Designing a nanobody against a bacterial AIG2-like protein

The target is a bacterial gamma-glutamylcyclotransferase AIG2-like domain-containing protein, possibly a single domain of it.

Target sequence: MIKIHYFYFMRVDFMSKTYTEKLFSYGTLRYEKVQIANFGRKMQGQEDVLQGFKLTTIEIKNSAVVATSGDNFHPIISYTGNPSDKVPGIVFTISKEELAQADKYEVSEYKRVNVKLNSGVNAWVYINAQDLYGNNQAKS

Starting nanobody, numbered sequentially along the chain: EVQLVESGGGVVQPGGSLRLSCVASRILPSSKMMAWYRQTPGNQRDWLATIFSSGSQFYADSVKGRFTVSRDNAKNTVYLQMNSLRPEDTALYYCRDETNDYWGQGTLVTVSS

Co-folded model of the target and the binder:
């Protein structure tokens, strides 16, 4: 009886998920097919804006990423510091495990940094890996 | 189940104007971002404008000041008002539900002298 009670308690704690991470997506991670492929679920999110960055396009050569997204050309952002430069997107609440999976999905042309969105939310975002922005940020 | 249908394309002289419409068969609860794209043959689709459900508008530099995106929620319709058209604006124009990843079939805009 005590063994079954402890096992049930441990099993409940072990299986609980904590959705503590904010991810701002301006690209293919917004799409249901990419979310299902990488997270096994459709996600809900909120409109938000990232200032000081400018969106361009990059050719993705990774065949698995292209097959999942359906496009060779993906959006990518670089820091400009100009407040008139704005990137519209969606902020999602995800787990640390899901964030790690997003890191695997995003190719080496991207790096993950922390930013403050126009709403005041602090969020993760994938930017141009060659960008100097965020190089001094503590890694979480 | 959601269909996006663009209309309003056609032939126009340089300096002219067109208004594109995009009618959704219904608005999904999560359809918070709507956008316009265009594509020329052999090229990727280029983002032009985004409108949030709040009405906030965002534009690519190439069209800023010439194009205006708007929406009429009562009609399930998104518009693109295109002014001061140039030959390089000739393209197939697409409406997109950016939240749910639905595309329209496109409407052709030709700007020729």
């Amino acid at each position: 009886m005590i063994k079954i009670h402890y096992f049930y308690f441990m099993r409940v704690d072990f299986m609980s998920k904590t959705y503590t991470e904010k991810l701002f997506s301006y690209g293919t991670l917004r799409y249901e097919k990419v979310q299902i492929a990488n997270f096994g679920r459709k996600m809900q999110g909120q409109e938000d804006v990232l200032q000081g960055f400018k969106l361009t396009t990059i050719e993705i050569k990774n065949s698995a990423v292209v097959a999942t997204s359906g496009d060779n050309f993906h959006p990518i952002i670089s820091y400009t510091g100009n407040p008139s430069d704005k990137v519209p997107g969606i902020v999602f609440t995800i787990s640390k495990e899901e964030l790690a999976q997003a890191d695997k999905y995003e190719v080496s042309e991207y790096k993950r940094v922390n930013v403050k969105l126009n709403s005041g939310v602090n969020a993760w975002v994938y930017i141009n890996a060659q960008d100097l922005y965020g190089n001094n940020q503590a890694k979480s | 189940e959601v269909q996006l249908v663009e209309s309003g394309g056609g032939v126009v002289q340089p300096g002219g104007s067109l208004r594109l419409s995009c009618v959704a068969s219904r608005i999904l609860p999560s359809s918070k971002m709507m956008a316009w794209y265009r594509q020329t043959p052999g090229n990727q689709r280029d983002w032009l404008a985004t409108i949030f459900s709040s009405g906030s508008q965002f534009y690519a530099d190439s069209v800023k000041g010439r194009f205006t995106v708007s929406r009429d929620n009562a009609k399930n319709t998104v518009y693109l008002q295109m002014n001061s058209l140039r030959p390089e604006d000739t393209a197939l124009y697409y409406c997109r539900d950016e939240t749910n990843d639905y595309w329209g079939q496109g409407t052709l805009v030709t700007v020729s002298s």

All structures and binding effects here come from computation, and none has been measured.

What happens if the nanobody takes F52L/S54P/D101E? Predicted affinity falls sharply, and the mutant has no reliable placement. In CDR2, Phe52 lies against target Glu47, Asp48, Val49 and Pro88, while in CDR3, Asp101 forms a salt bridge with target Lys33. Leucine may cover less surface and proline may distort the loop, but the effects cannot be separated. The starting design remains the parent sequence.

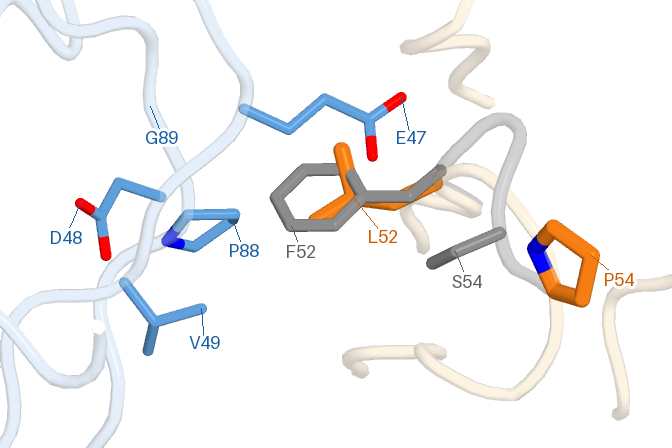
F52L/S54P overlaid on the parent's pose near target Glu47, Val49 and Pro88, with old side chains gray, new ones orange and target residues blue. These views use one predicted model apiece and draw its polar contacts as dashes; a bond that most other predictions lack is treated as absent in the text.

How does K32I/S53V/E98D fare? It ranks far higher and becomes the parent sequence. In CDR1, Ile32 keeps the lysine's contact with target Glu47 and adds Ile90, a natural hydrophobic partner. Val53 gives up the serine's hydrogen bonds to Glu47, but binder Ser54 gains one. Asp98 preserves the salt bridge to target Arg30 and adds a backbone hydrogen bond. A snugger fit may explain the gain, though no edit can claim it alone.

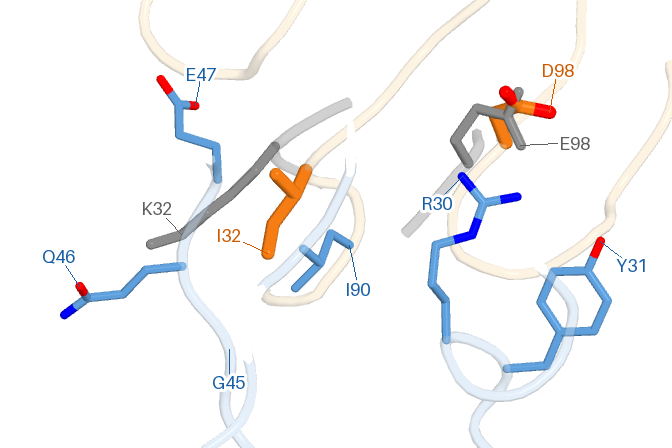
K32I/E98D beside target Arg30, Glu47 and Ile90.

Is there room in CDR3 for T99Y/D101W? This mutant ranks far lower, with no dependable binding mode. In the parent sequence, Thr99 rests on target Ile90 and Asp101 on target Tyr31. Large rings may crowd these places.

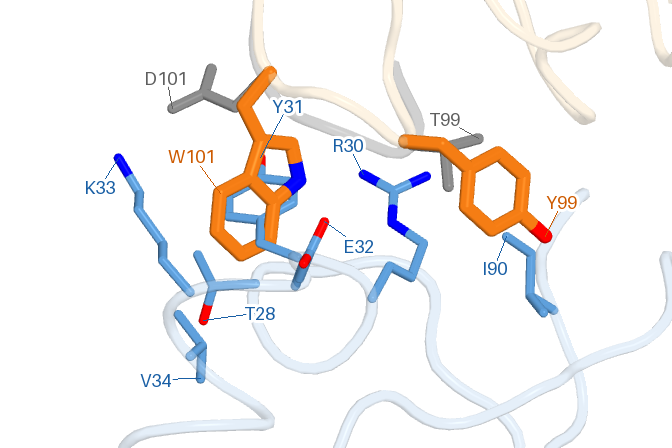
T99Y/D101W overlaid on the parent's pose near target Tyr31 and Ile90.

And what of F52A/D98N/T99S? The edits are expected to hurt badly, leaving the pose uncertain. Alanine removes the ring that covers target Val49 and Pro88, asparagine removes the charge that pairs with target Arg30, and serine removes a methyl group near target Ile90. Any of these losses could matter.

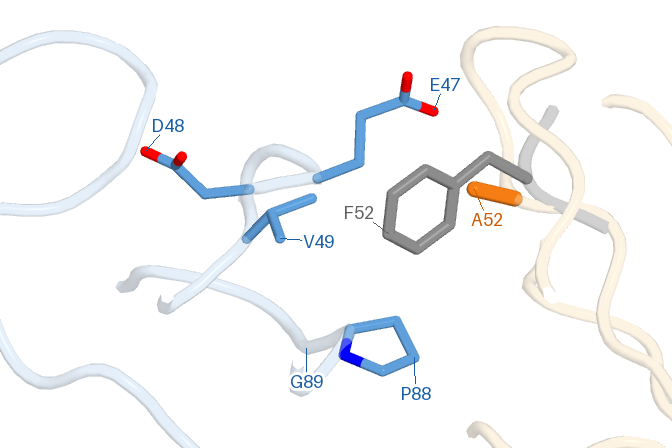
F52A overlaid on the parent's pose near target Glu47, Val49 and Pro88.

Where does F58M/D98W/D101I lead? Predicted affinity drops steeply, and no convincing complex forms. Phe58, in CDR2, lies on target Val49 and Pro88, and Asp101 on target Tyr31. Tryptophan cannot reproduce the salt bridge from Asp98 to target Arg30, which is one possible cause among three.

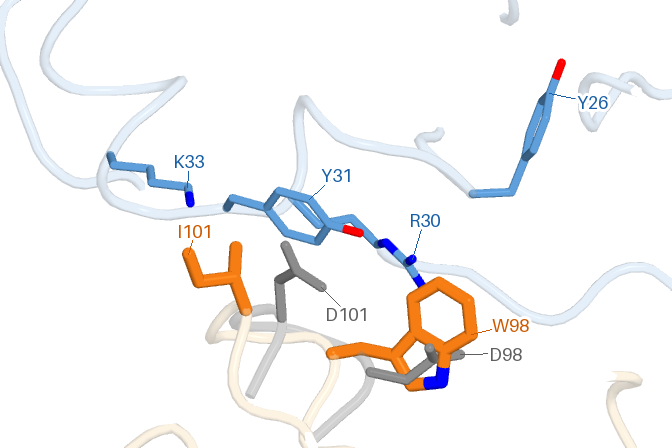
D98W/D101I overlaid on the parent's pose near target Arg30 and Tyr31.

What do you expect from I32L/F52Y/S54A? It ranks far lower and cannot be placed with confidence. The edits look mild, but leucine reshapes the contact with target Ile90, tyrosine adds a hydroxyl to the ring beside target Pro88, and alanine removes the hydroxyl that bonds to target Glu47. This region may tolerate little change.

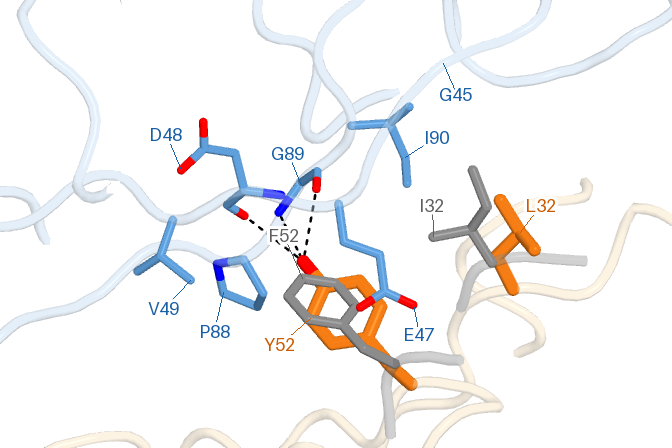
I32L/F52Y near target Glu47, Pro88 and Ile90.

How about F52L/S54D/T99S? The combination is predicted to be very harmful, and its pose is unresolved. Aspartate puts a negative charge where Ser54 bonds to target Glu47, so repulsion is plausible. The lost Phe52 ring and the trimmed Thr99 may also contribute.

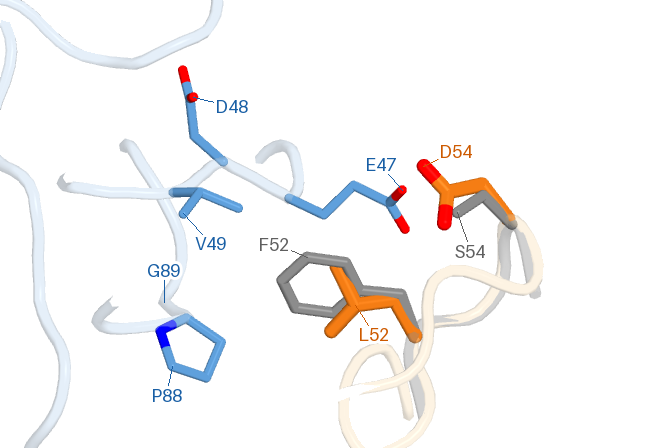
F52L/S54D overlaid on the parent's pose near target Glu47, Asp48 and Pro88.

What does F52N/V53R/F58V do to CDR2? The modelled interface deteriorates greatly, with no trustworthy pose left. Val53 only grazes target Glu47, and an arginine could in principle pair with that acid. However, both rings over target Val49 and Pro88 disappear, which may outweigh any attraction.

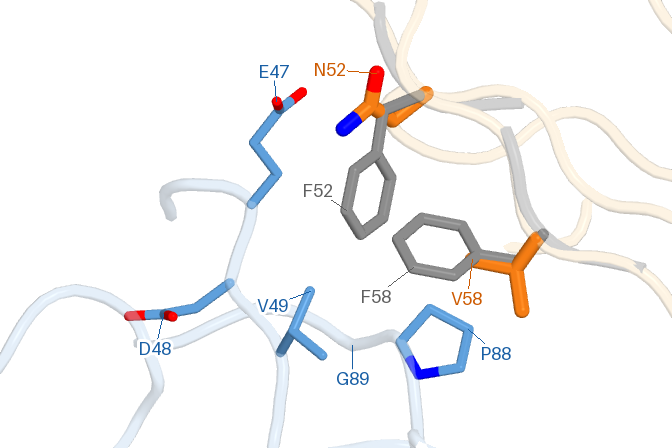
F52N/F58V overlaid on the parent's pose near target Val49 and Pro88.

What follows from F52H/R96M/D101F? The mutant ranks far lower, and its position on the target is unclear. Arg96, in CDR3, sits near the like charge of target Arg30 but also hydrogen-bonds to target Tyr31. Methionine removes the possible repulsion along with that bond. Meanwhile, position 52 becomes more polar and position 101 bulkier, so the cause stays open.

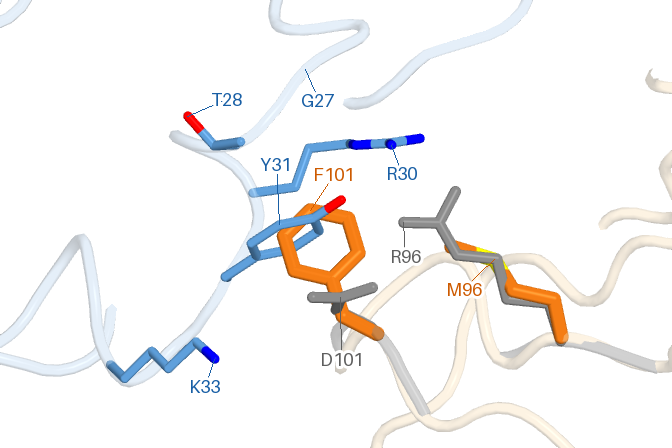
R96M/D101F overlaid on the parent's pose near target Arg30 and Tyr31.

What would L28I/S56W/D101G bring? Predicted affinity rises, and this is the new parent sequence. Ser56 has no lasting target contact, whereas Trp56 extends CDR2 onto the hydrophobic target Val49, a likely source of the gain. Position 28, in CDR1, has no lasting contact with either side chain. Gly101 nearly lets go of target Tyr31, and binder Asp98 loses its salt bridge to target Arg30, so that pairing seems dispensable here.

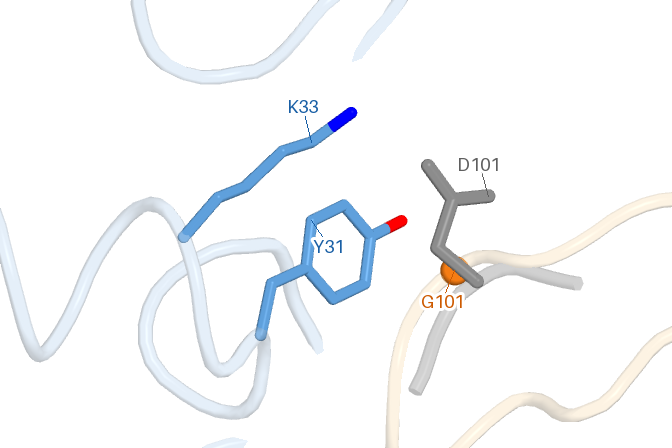
D101G near target Tyr31 and Lys33.

How will M33V/S54H/R96Y compare? It ranks far below the parent sequence and finds no credible pose. Met33, in CDR1, reaches target Arg30, Pro88, Gly89 and Ile90, and valine is shorter. The other edits put rings in place of the side chains that hydrogen-bond to target Glu47 and Tyr31, and these may fit poorly.

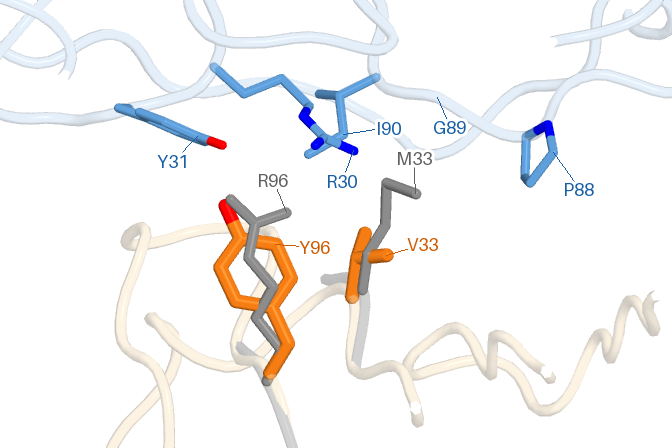
M33V/R96Y overlaid on the parent's pose near target Arg30, Tyr31 and Pro88.

What is the effect of F52Y/Y102K? Predicted affinity falls a long way. Tyr52 still lies on target Glu47, Val49 and Pro88 and even hydrogen-bonds to the backbone of target Asp48 and Gly89. Position 102, in CDR3, makes no lasting target contact before or after. The contacts do not explain this result, and new hydrogen bonds evidently do not guarantee a higher rank.

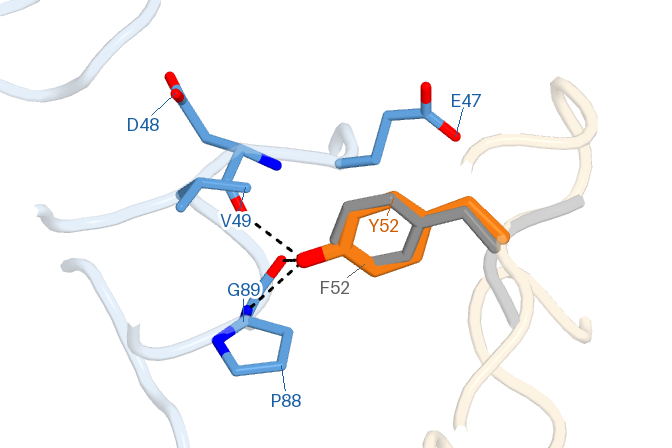
F52Y near target Asp48, Pro88 and Gly89.

Which way does W56I/N100I go? The mutant ranks lower. Ile56 loses the tryptophan's contact with target Val49 and only brushes Glu47. In CDR3, position 100 skims target Arg30, Tyr31 and Glu32 with either side chain. The lost Val49 contact is the likelier cause, consistent with the earlier gain when Trp56 arrived.

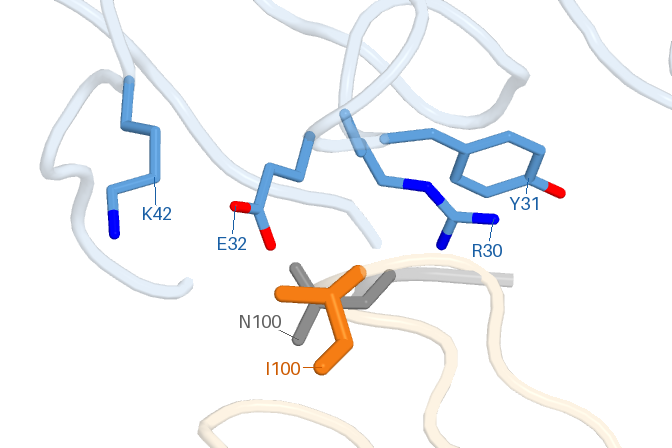
N100I near target Arg30, Tyr31 and Glu32.

What do you make of M33T/F58V? The modelled interface improves, and the mutant is carried forward. Thr33 gives up the methionine's target contacts, while Val58 keeps target Val49 and trades Pro88 for Lys86. The whole nanobody shifts: Ile32 leaves target Glu47 and Ile90, and Phe52 leaves target Asp48, but framework residues Tyr37, Gln44 and Arg45 gain contacts with target Thr57, including hydrogen bonds to its backbone. The smaller side chains may allow this new seating. F58V also appeared in a mutant that ranked far lower, so its companions matter.

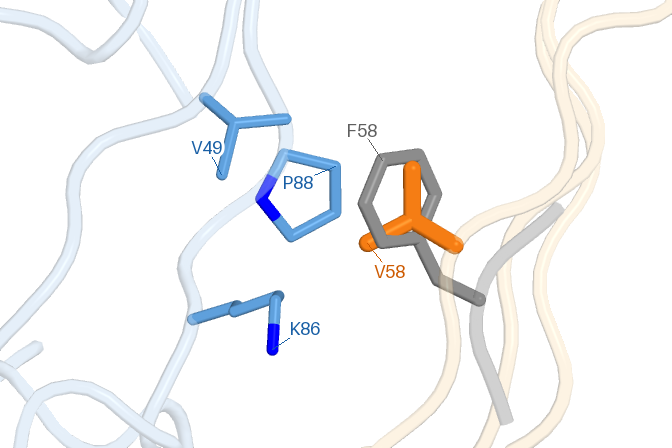
F58V near target Val49, Lys86 and Pro88.

What happens with T50L/R96W? These edits are expected to hurt greatly. In CDR2, Leu50 touches target Pro88 as threonine does. Trp96 keeps the arginine's contact with target Pro75 but loses its hydrogen bond to target Tyr31. Binder Val53 also loses a backbone hydrogen bond to target Glu47, and binder Asp98 no longer rests against target Arg30. The added bulk may disturb the fit, outweighing any relief of charge repulsion.

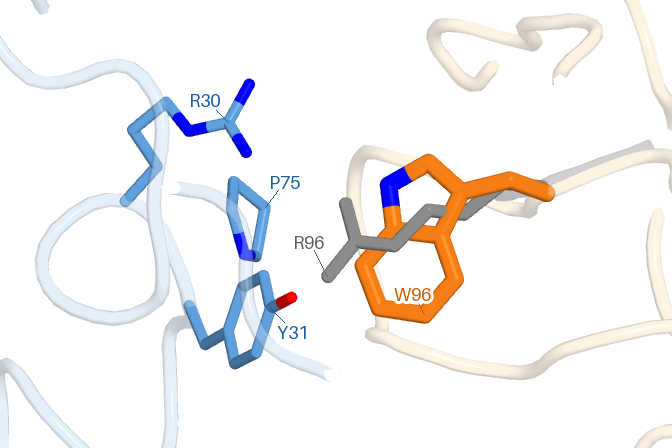
R96W near target Arg30, Tyr31 and Pro75.

The best design therefore carries K32I/S53V/E98D, L28I/S56W/D101G and M33T/F58V. It ranks far above the start and has a confidently predicted interface.

Final sequence: EVQLVESGGGVVQPGGSLRLSCVASRIIPSSITMAWYRQTPGNQRDWLATIFVSGWQVYADSVKGRFTVSRDNAKNTVYLQMNSLRPEDTALYYCRDDTNGYWGQGTLVTVSS

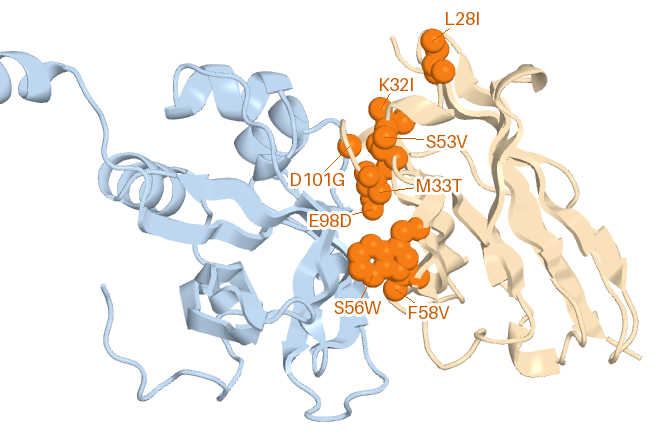
The final complex, with the target pale blue, the nanobody pale orange and side chains that differ from the start as orange spheres.

What, then, does this target want? The predictions favor aromatic cover for the target surface around Glu47, Val49 and Pro88 to Ile90, supplied by binder Phe52 and Trp56 with the smaller Val58 alongside. Target Glu47 takes hydrogen bonds from the small, polar Ser54 and the backbone of Val53. In CDR3, Arg96 bonds to target Tyr31, and the short, acidic Asp98 pairs with target Arg30, a salt bridge present again in the final model. The framework matters too, with binder Arg45 and Trp47 bonding backbone to backbone with target Thr57 and Leu55.

The predictions argue against replacing binder Phe52, Ser54 or Arg96, removing the charge at 98, shrinking Trp56 to isoleucine, or adding bulk at 101. Every such mutant ranks lower, though each carries other edits, so these warnings are inferences from combinations.